Q: What chemical problem does this site on the Sutterella type III secretion system chaperone pose for a nanobody?

The target sequence is: MDFPTLVSDLGRRLGLSLNLEENGSCGVTFGDDEIGMELVDGRLFLISHLASSLGHETDCARLLNAAHMGLESGFANFGIDEAAGEFTLTRTLEGSMSQETFEKALVLFVRSVRYWKAWLTLPASEQSAQIEPFDLNFTMLRI

The starting nanobody, numbered sequentially along its chain, is: EVQLVESGGGVVQPGGSLRLSCVASRISNELFSMAWYRQTPGNQRDWLATITSGGTTNYADSVKGRFTVSRDNAKNTVYLQMNSLRPEDTALYYCRDAIRNYWGQGTLVTVSS

Computed backbone of the complex, before any changes:
């Protein structure tokens, strides 16, 4: 299925009207986590803002380590939206896929957002905990 | 696509106050995290404040304590209350949908004696 269809079907499963219509863009909130979706050149970009980067420059090395091979970032990229002064998480999805595959990718992205938001707001003394494997299921996508 | 329109700019004396508004239209869902920026000629846009859809706020140190961001979700509107204005606050003020990266056209604030 193509991304416009996958997004509209996600909306139906969530009881929302989700649509990539005019500008190839939409968004959805899962609890406190705002997720942007943007279709650019046949690729779907997922984006979320994690936390303020101001005064947290020492976290950058840890985030770069987390992004290595995508293993701790959920195969997503960390970034800084310098204009917003915030750390971001982004992931690019390509090609056609099943609804199940799309939703699993979205669940992983949302869990990664939640984990790294929480990590970035911890005092430095508490930030040394290792990342545990996530339990991936559709219930994470509750709105 | 989302359209953001700022208003409420004008000329004010130092120490004065203004309230800016940003109205979002053509949104298919609730209003997301919104941010305020300002820009002087020849410079990049400076971030000032962010308010999340849930109402959590963050401020740049340069405006903390003087500026307050707020939202009215029923009107798809965010506000920037600016108090104790200084000549250095003279700029073009923008609102932004940080999640979908939409920008308004800006509203001019001039602080001069």
């Amino acid at each position: 299925m193509d991304f416009p269809t996958l997004v509209s079907d996600l909306g139906r499963r969530l009881g929302l009207s989700l649509n990539l219509e005019e500008n190839g863009s939409c968004g959805v909130t899962f609890g406190d986590d705002e997720i942007g979706m943007e279709l650019v050149d046949g690729r779907l970009f997922l984006i979320s803002h994690l936390a303020s980067s101001l005064g947290h420059e020492t976290d950058c090395a840890r985030l770069l380590n987390a992004a290595h091979m995508g293993l701790e970032s959920g195969f997503a990229n960390f970034g800084i939206d310098e204009a917003a002064g915030e750390f971001t998480l982004t992931r690019t999805l390509e090609g056609s896929m099943s609804q199940e595959t799309f939703e699993k990718a979205l669940v992983l992205f949302v869990r990664s957002v939640r984990y790294w938001k929480a990590w970035l707001t911890l005092p430095a003394s508490e930030q040394s905990a290792q990342i545990e494997p996530f339990d991936l299921n559709f219930t994470m996508l509750r709105i | 696509e989302v359209q953001l329109v700022e208003s409420g700019g004008g000329v004010v004396q130092p120490g004065g106050s203004l309230r800016l508004s940003c109205v979002a239209s053509r949104i298919s869902n609730e209003l997301f995290s919104m941010a305020w920026y300002r820009q002087t000629p020849g410079n990049q846009r400076d971030w000032l404040a962010t308010i999340t859809s849930g109402g959590t706020t963050n401020y740049a140190d340069s405006v903390k304590g003087r500026f307050t961001v707020s939202r009215d979700n029923a009107k798809n509107t965010v506000y920037l209350q600016m108090n104790s204005l200084r000549p250095e606050d003279t700029a073009l003020y923008y609102c932004r949908d940080a999640i979908r990266n939409y920008w308004g056209q800006g509203t001019l604030v001039t602080v001069s004696s």

A: The site is a stretch of strands and adjoining loops where acidic and polar side chains mingle with glycines and hydrophobic residues. A binder has to fit that uneven surface while giving the polar groups it covers new partners in place of water. The structures here are computed, and every effect described rests on a model's assessment of the interface, with nothing measured.

Q: The first step is Y102D, in the binder's CDR3. What does trading an aromatic ring for an acid do?

A: The variant is predicted to bind worse than the start. Neither design is placed on the target with confidence, so there are no reliable contacts to explain the drop.

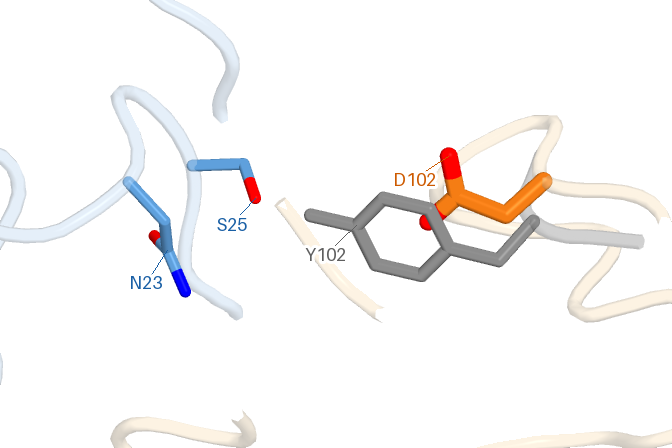
Y102D is shown with target N23 and S25, with the old side chain in gray, the new one in orange and target residues in blue. In every panel, a dashed line is a polar contact in that particular model; the discussion ignores those that don't recur across predictions.

Q: What about I99G, also in CDR3?

A: It is predicted to bind worse. Glycine removes a branched hydrophobic side chain and loosens the backbone. Either could matter, but the binding geometry is uncertain before and after.

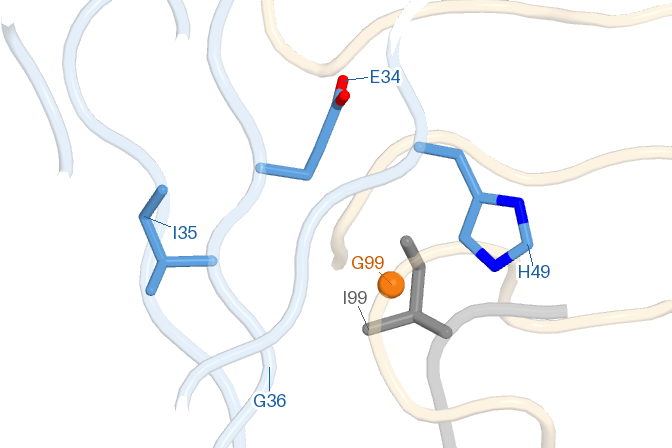
I99G is shown with target E34, I35, G36 and H49.

Q: Next door, A98S adds a hydroxyl. How does that fare?

A: Predicted binding is worse. This small polar addition leaves the nanobody without a settled position, and the start remains the working design.

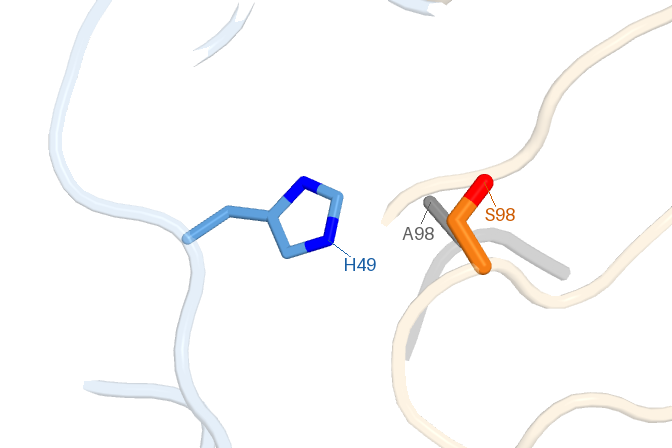
A98S is shown beside target H49.

Q: And R96Y, at the base of CDR3?

A: The model predicts worse binding. A flexible, positive side chain gives way to a neutral ring, though neither version docks clearly enough to identify a lost partner.

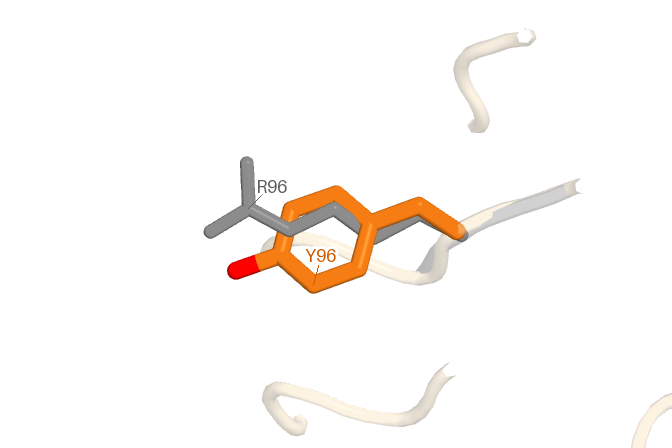
R96Y is shown with the old binder laid onto the new pose and no target residue close enough to draw.

Q: In CDR2, N58R adds a positive charge. What happens?

A: This too is predicted to bind worse, and its placement stays uncertain. The target has plenty of acidic residues, but that does not guarantee a partner for an added arginine.

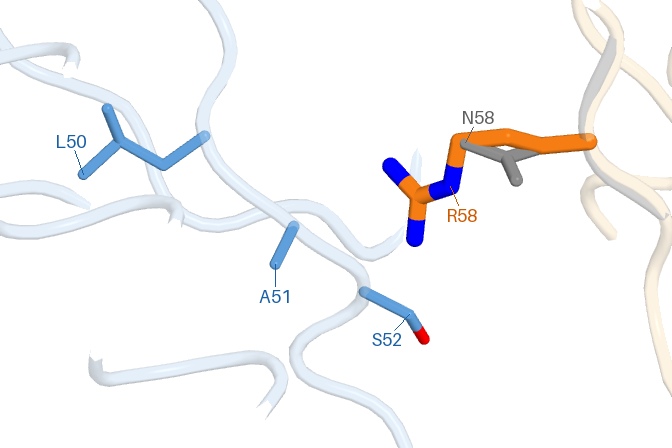
N58R is shown with target L50, A51 and S52, with the old binder laid onto the new pose.

Q: How about a negative charge in CDR1, with S33D?

A: Binding is expected to be worse. A carboxylate costs more to take out of water than a hydroxyl, but without a trustworthy complex that is only a possible cause.

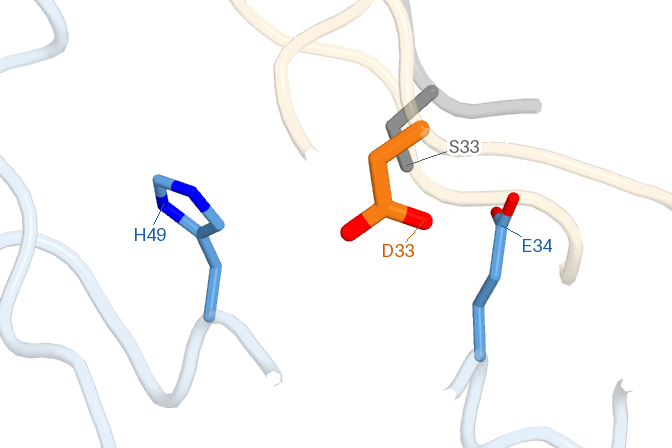
S33D is shown with target E34 and H49.

Q: F32G removes a whole side chain from CDR1. What is the result?

A: It is predicted to bind worse. The loop gives up a large nonpolar surface and gains flexibility, and still no definite binding mode emerges.

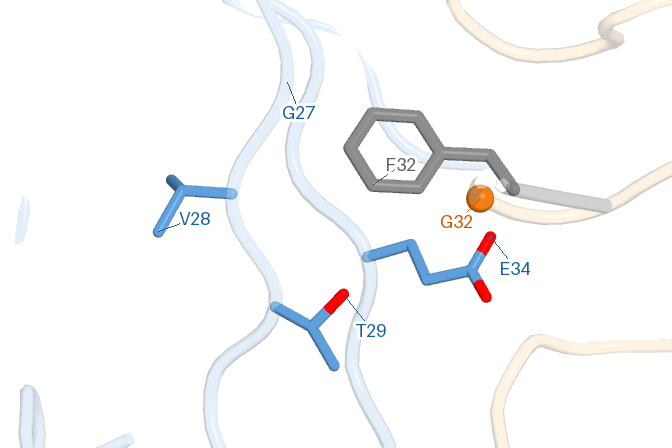
F32G is shown with target G27, V28, T29 and E34.

Q: What if that position stays hydrophobic, with F32V?

A: Valine is also predicted to bind worse than phenylalanine. It is short and branches close to the backbone, so it may lack reach, but the poses are too doubtful to tell.

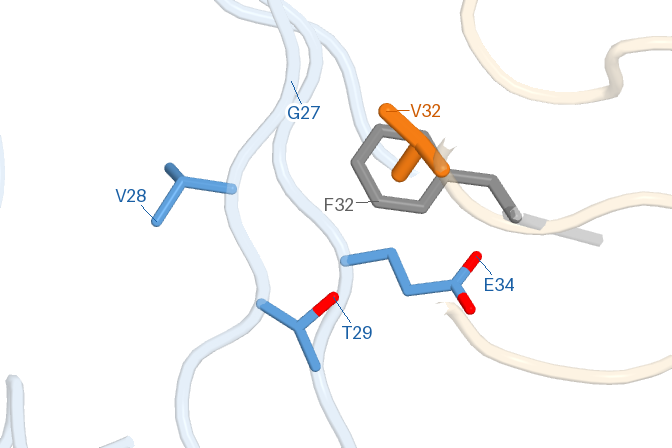
F32V is shown alongside target G27, V28, T29 and E34.

Q: E30K reverses a charge in CDR1. How does it compare?

A: The reversal is predicted to bind worse. Again there are no dependable contacts to interpret, and the working design is still the starting sequence.

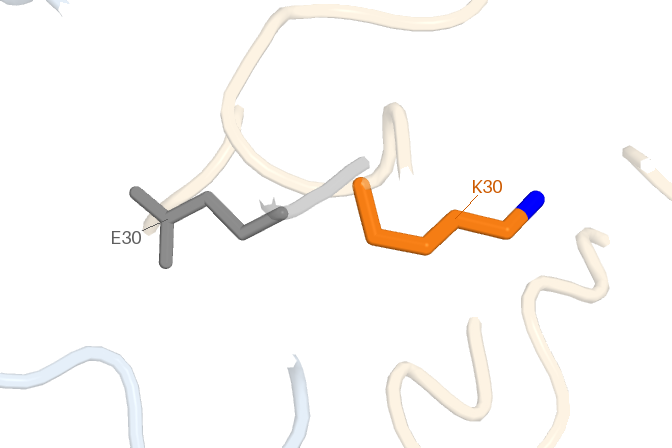
E30K is shown with the old binder laid onto the new pose and no target residue within drawing distance.

Q: Back in CDR3, what does A98K do?

A: It is predicted to bind far better, and it becomes the working design. Where the alanine version had no clear placement, binder K98 now rests against target H49 and forms a salt bridge with target E86. Lysine has a long hydrocarbon stem and a charged tip, which plausibly let it reach partners that alanine and serine cannot.

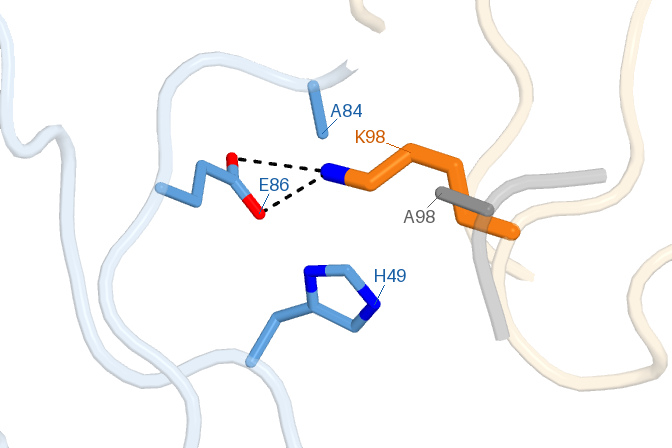
A98K is shown with target H49, A84 and E86.

Q: With K98 in place, what comes of E30Q in CDR1?

A: Predicted binding is worse, so the glutamate stays. Binder E30 makes a hydrogen bond to target T29, whereas glutamine only grazes that residue. A hydrogen bond from binder Y102 to target E21 also disappears. Since glutamate and glutamine are similar in size, the likely difference is that the charged carboxylate is the stronger hydrogen bond acceptor.

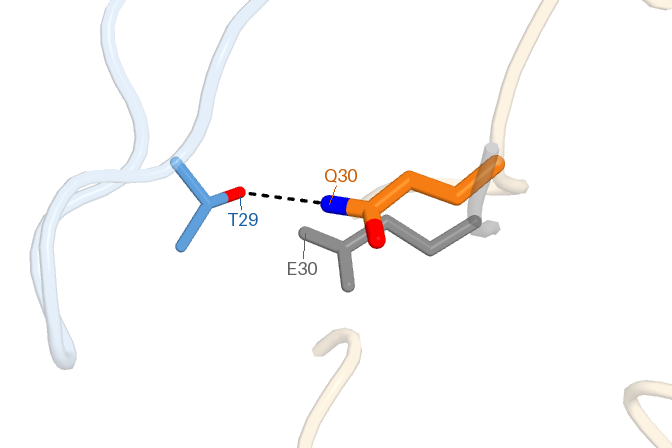
E30Q is shown beside target T29.

Q: How does R96Y behave on this working design?

A: It is predicted to bind far worse. Binder R96 forms a salt bridge with target D81, and with tyrosine there the nanobody can no longer be placed reliably. Tyrosine cannot supply the positive charge, which suggests that this pairing helps anchor the complex.

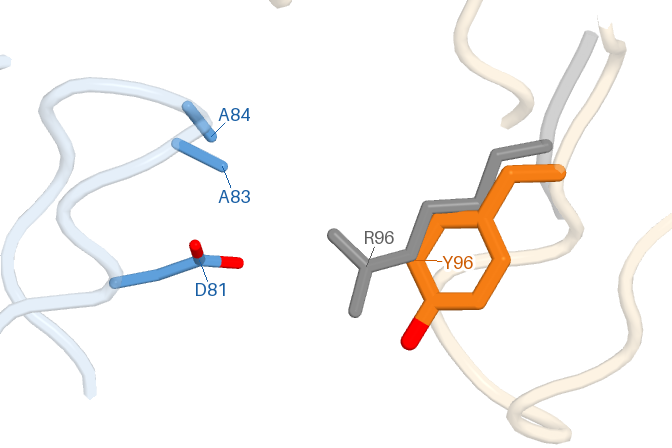
R96Y is shown with target D81, A83 and A84.

Q: K98D swaps the CDR3 lysine for a short acid. What follows?

A: The variant is predicted to bind better, and D98 is carried forward. The lysine's packing against target H49 and its salt bridge to target E86 give way to a hydrogen bond from the backbone of binder D98 to H49.

The whole nanobody also shifts. Binder E1 gains a backbone-to-backbone hydrogen bond with target N23, the backbone of binder R26 bonds to that same asparagine, and binder N29 settles against target L18. Meanwhile binder R100 loses its salt bridge to target E21, its backbone bond to target N23 and its contact with target C26. A positive charge at position 98 is apparently dispensable. The gain may come from the rearrangement, since a backbone bond alone does not explain a preference for aspartate.

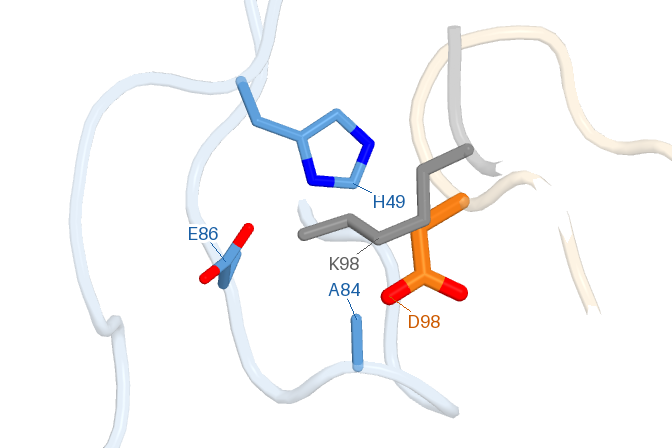
K98D is shown with target H49, A84 and E86.

Q: In that shifted pose, what is the effect of E30Q?

A: Here it is predicted to bind far worse. Binder E30 now hydrogen bonds to both the backbone and the side chain of target T29, while glutamine keeps no consistent contact with the target. A carboxylate can accept bonds from a backbone NH and a hydroxyl together, and replacing one of its oxygens with an NH2 group probably spoils that arrangement.

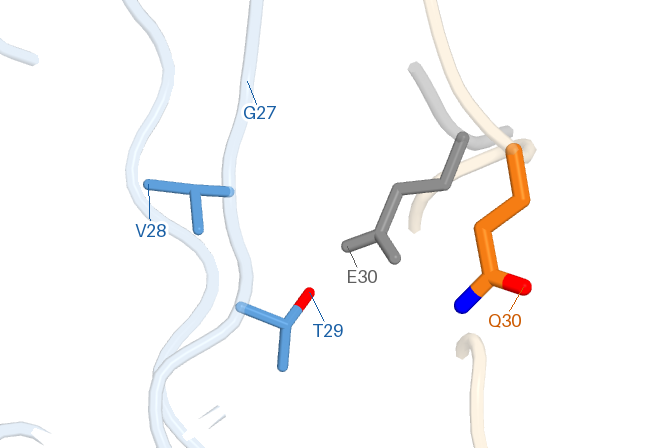
E30Q is shown with target G27, V28 and T29.

Q: What about I99R, which puts a long, charged side chain in CDR3?

A: The prediction is far worse binding. Binder I99 lies against target E34, I47 and H49, and the arginine variant has no well-defined position on the target. Despite the acid nearby, this spot seems to suit a compact hydrophobic group, a reading that also fits the earlier decline with glycine.

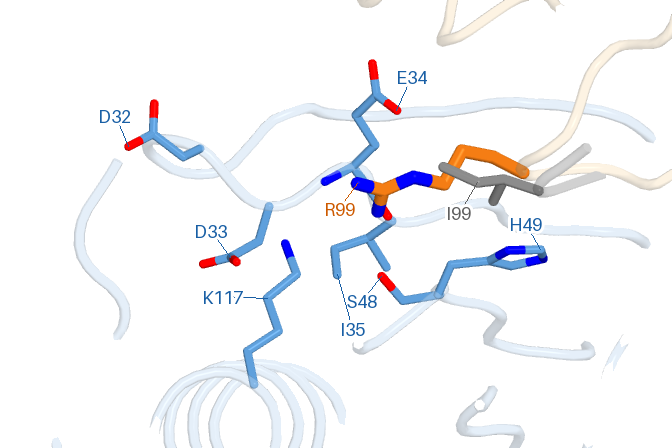
I99R is shown with the variant laid onto the earlier design's pose, among target residues including D32, D33, E34, I35 and H49.

Q: F32L replaces the CDR1 ring with an aliphatic side chain. How does it do?

A: It is predicted to bind far better, and L32 joins D98 in the working design. Phenylalanine touches target G27, V28, E34, I35 and G36, while leucine touches only G27 and E34. Its neighbours gain, however: binder S28 forms a backbone-to-backbone hydrogen bond with target G27, and binder E30 now lies against target G27 and V28.

One inference is that the ring holds CDR1 away from the target strand, and leucine lets the loop approach while still covering the surface. Glycine and valine may be too small for that, although they appeared only in the starting design, so the comparison is imperfect.

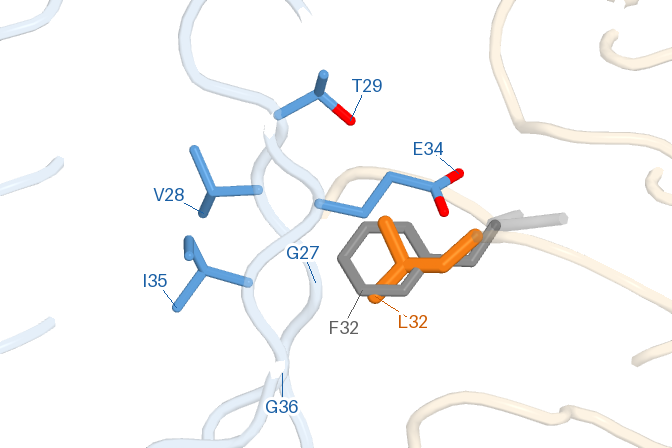
F32L is shown with target G27, V28, T29, E34, I35 and G36.

Q: What does R96N do at the base of CDR3?

A: It is predicted to bind worse, so arginine is kept. The salt bridge to target D81 is lost, asparagine finds no lasting partner, and the nanobody adopts a different pose. As with tyrosine, the replacement lacks arginine's combination of reach and charge, which is the probable reason.

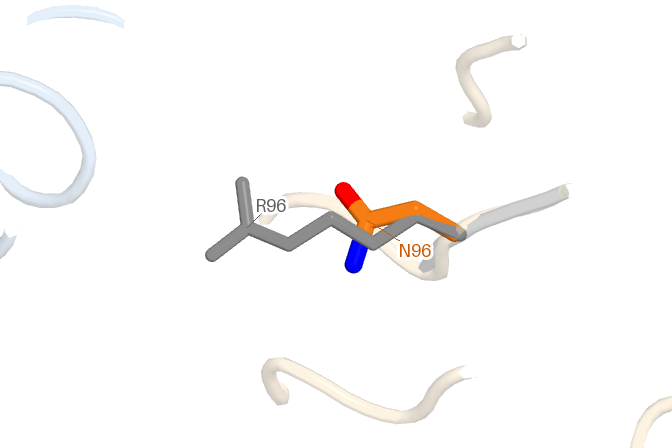
R96N is shown with the old binder laid onto the new pose and no target residue near enough to draw.

Q: And S53T, which adds a methyl group in CDR2?

A: Predicted binding is about the same, and the working design keeps serine. Both residues touch target E34 and hydrogen bond to it through backbone and side chain. Threonine lacks serine's hydrogen bond to target T29, so that bond may contribute little, or its loss may be offset in a way the contacts do not show.

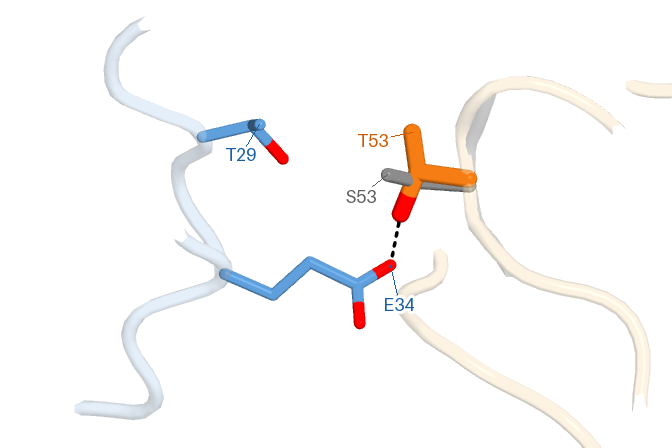
S53T is shown with target T29 and E34.

Q: Which design comes out best overall?

A: It is the one carrying F32L and A98D, the latter reached by way of lysine. It is predicted to bind far better than the start, and its interface is modelled with confidence.

Its sequence is: EVQLVESGGGVVQPGGSLRLSCVASRISNELLSMAWYRQTPGNQRDWLATITSGGTTNYADSVKGRFTVSRDNAKNTVYLQMNSLRPEDTALYYCRDDIRNYWGQGTLVTVSS

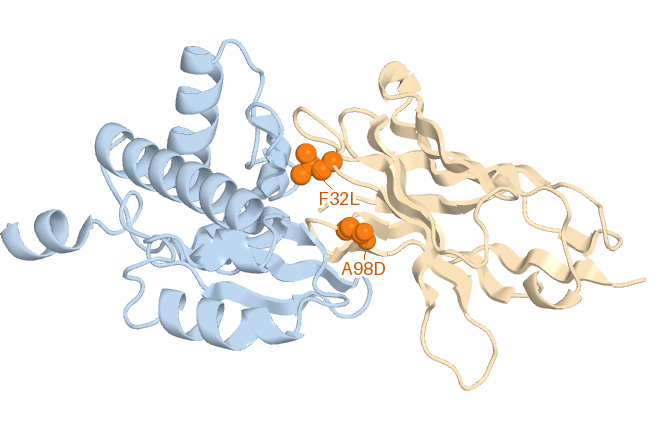
The whole final complex is shown with the target in pale blue, the binder in pale orange and the side chains changed by F32L and A98D as orange spheres.

Q: What does this target want from a binder?

A: The predictions favor a CDR1 that lies close along the target strand from G27 to T29. That means a glutamate at binder position 30 to accept hydrogen bonds from target T29, and a medium-sized hydrophobic residue, leucine, at 32, which appears to leave room for binder S28 to pair with the target backbone. Beside them, binder S33 and S53 hydrogen bond to target E34, with threonine tolerated at 53.

In CDR3, they favor arginine at 96 to pair with target D81, and isoleucine at 99 against target I47 and H49. Aspartate does best of the residues tried at 98, possibly through its effect on the pose. Binder R100 and Y102 meet target E38, and framework Y37 and W103 rest on target A83, though no step isolates the value of those contacts.

The predictions argue against neutralizing or reversing the charge at binder position 30, removing it at 96, putting glycine or arginine at 99, or shrinking 32 to valine or glycine. They also caution against judging a side chain by its own contacts, since one that touches less of the target can let the rest of its loop fit better.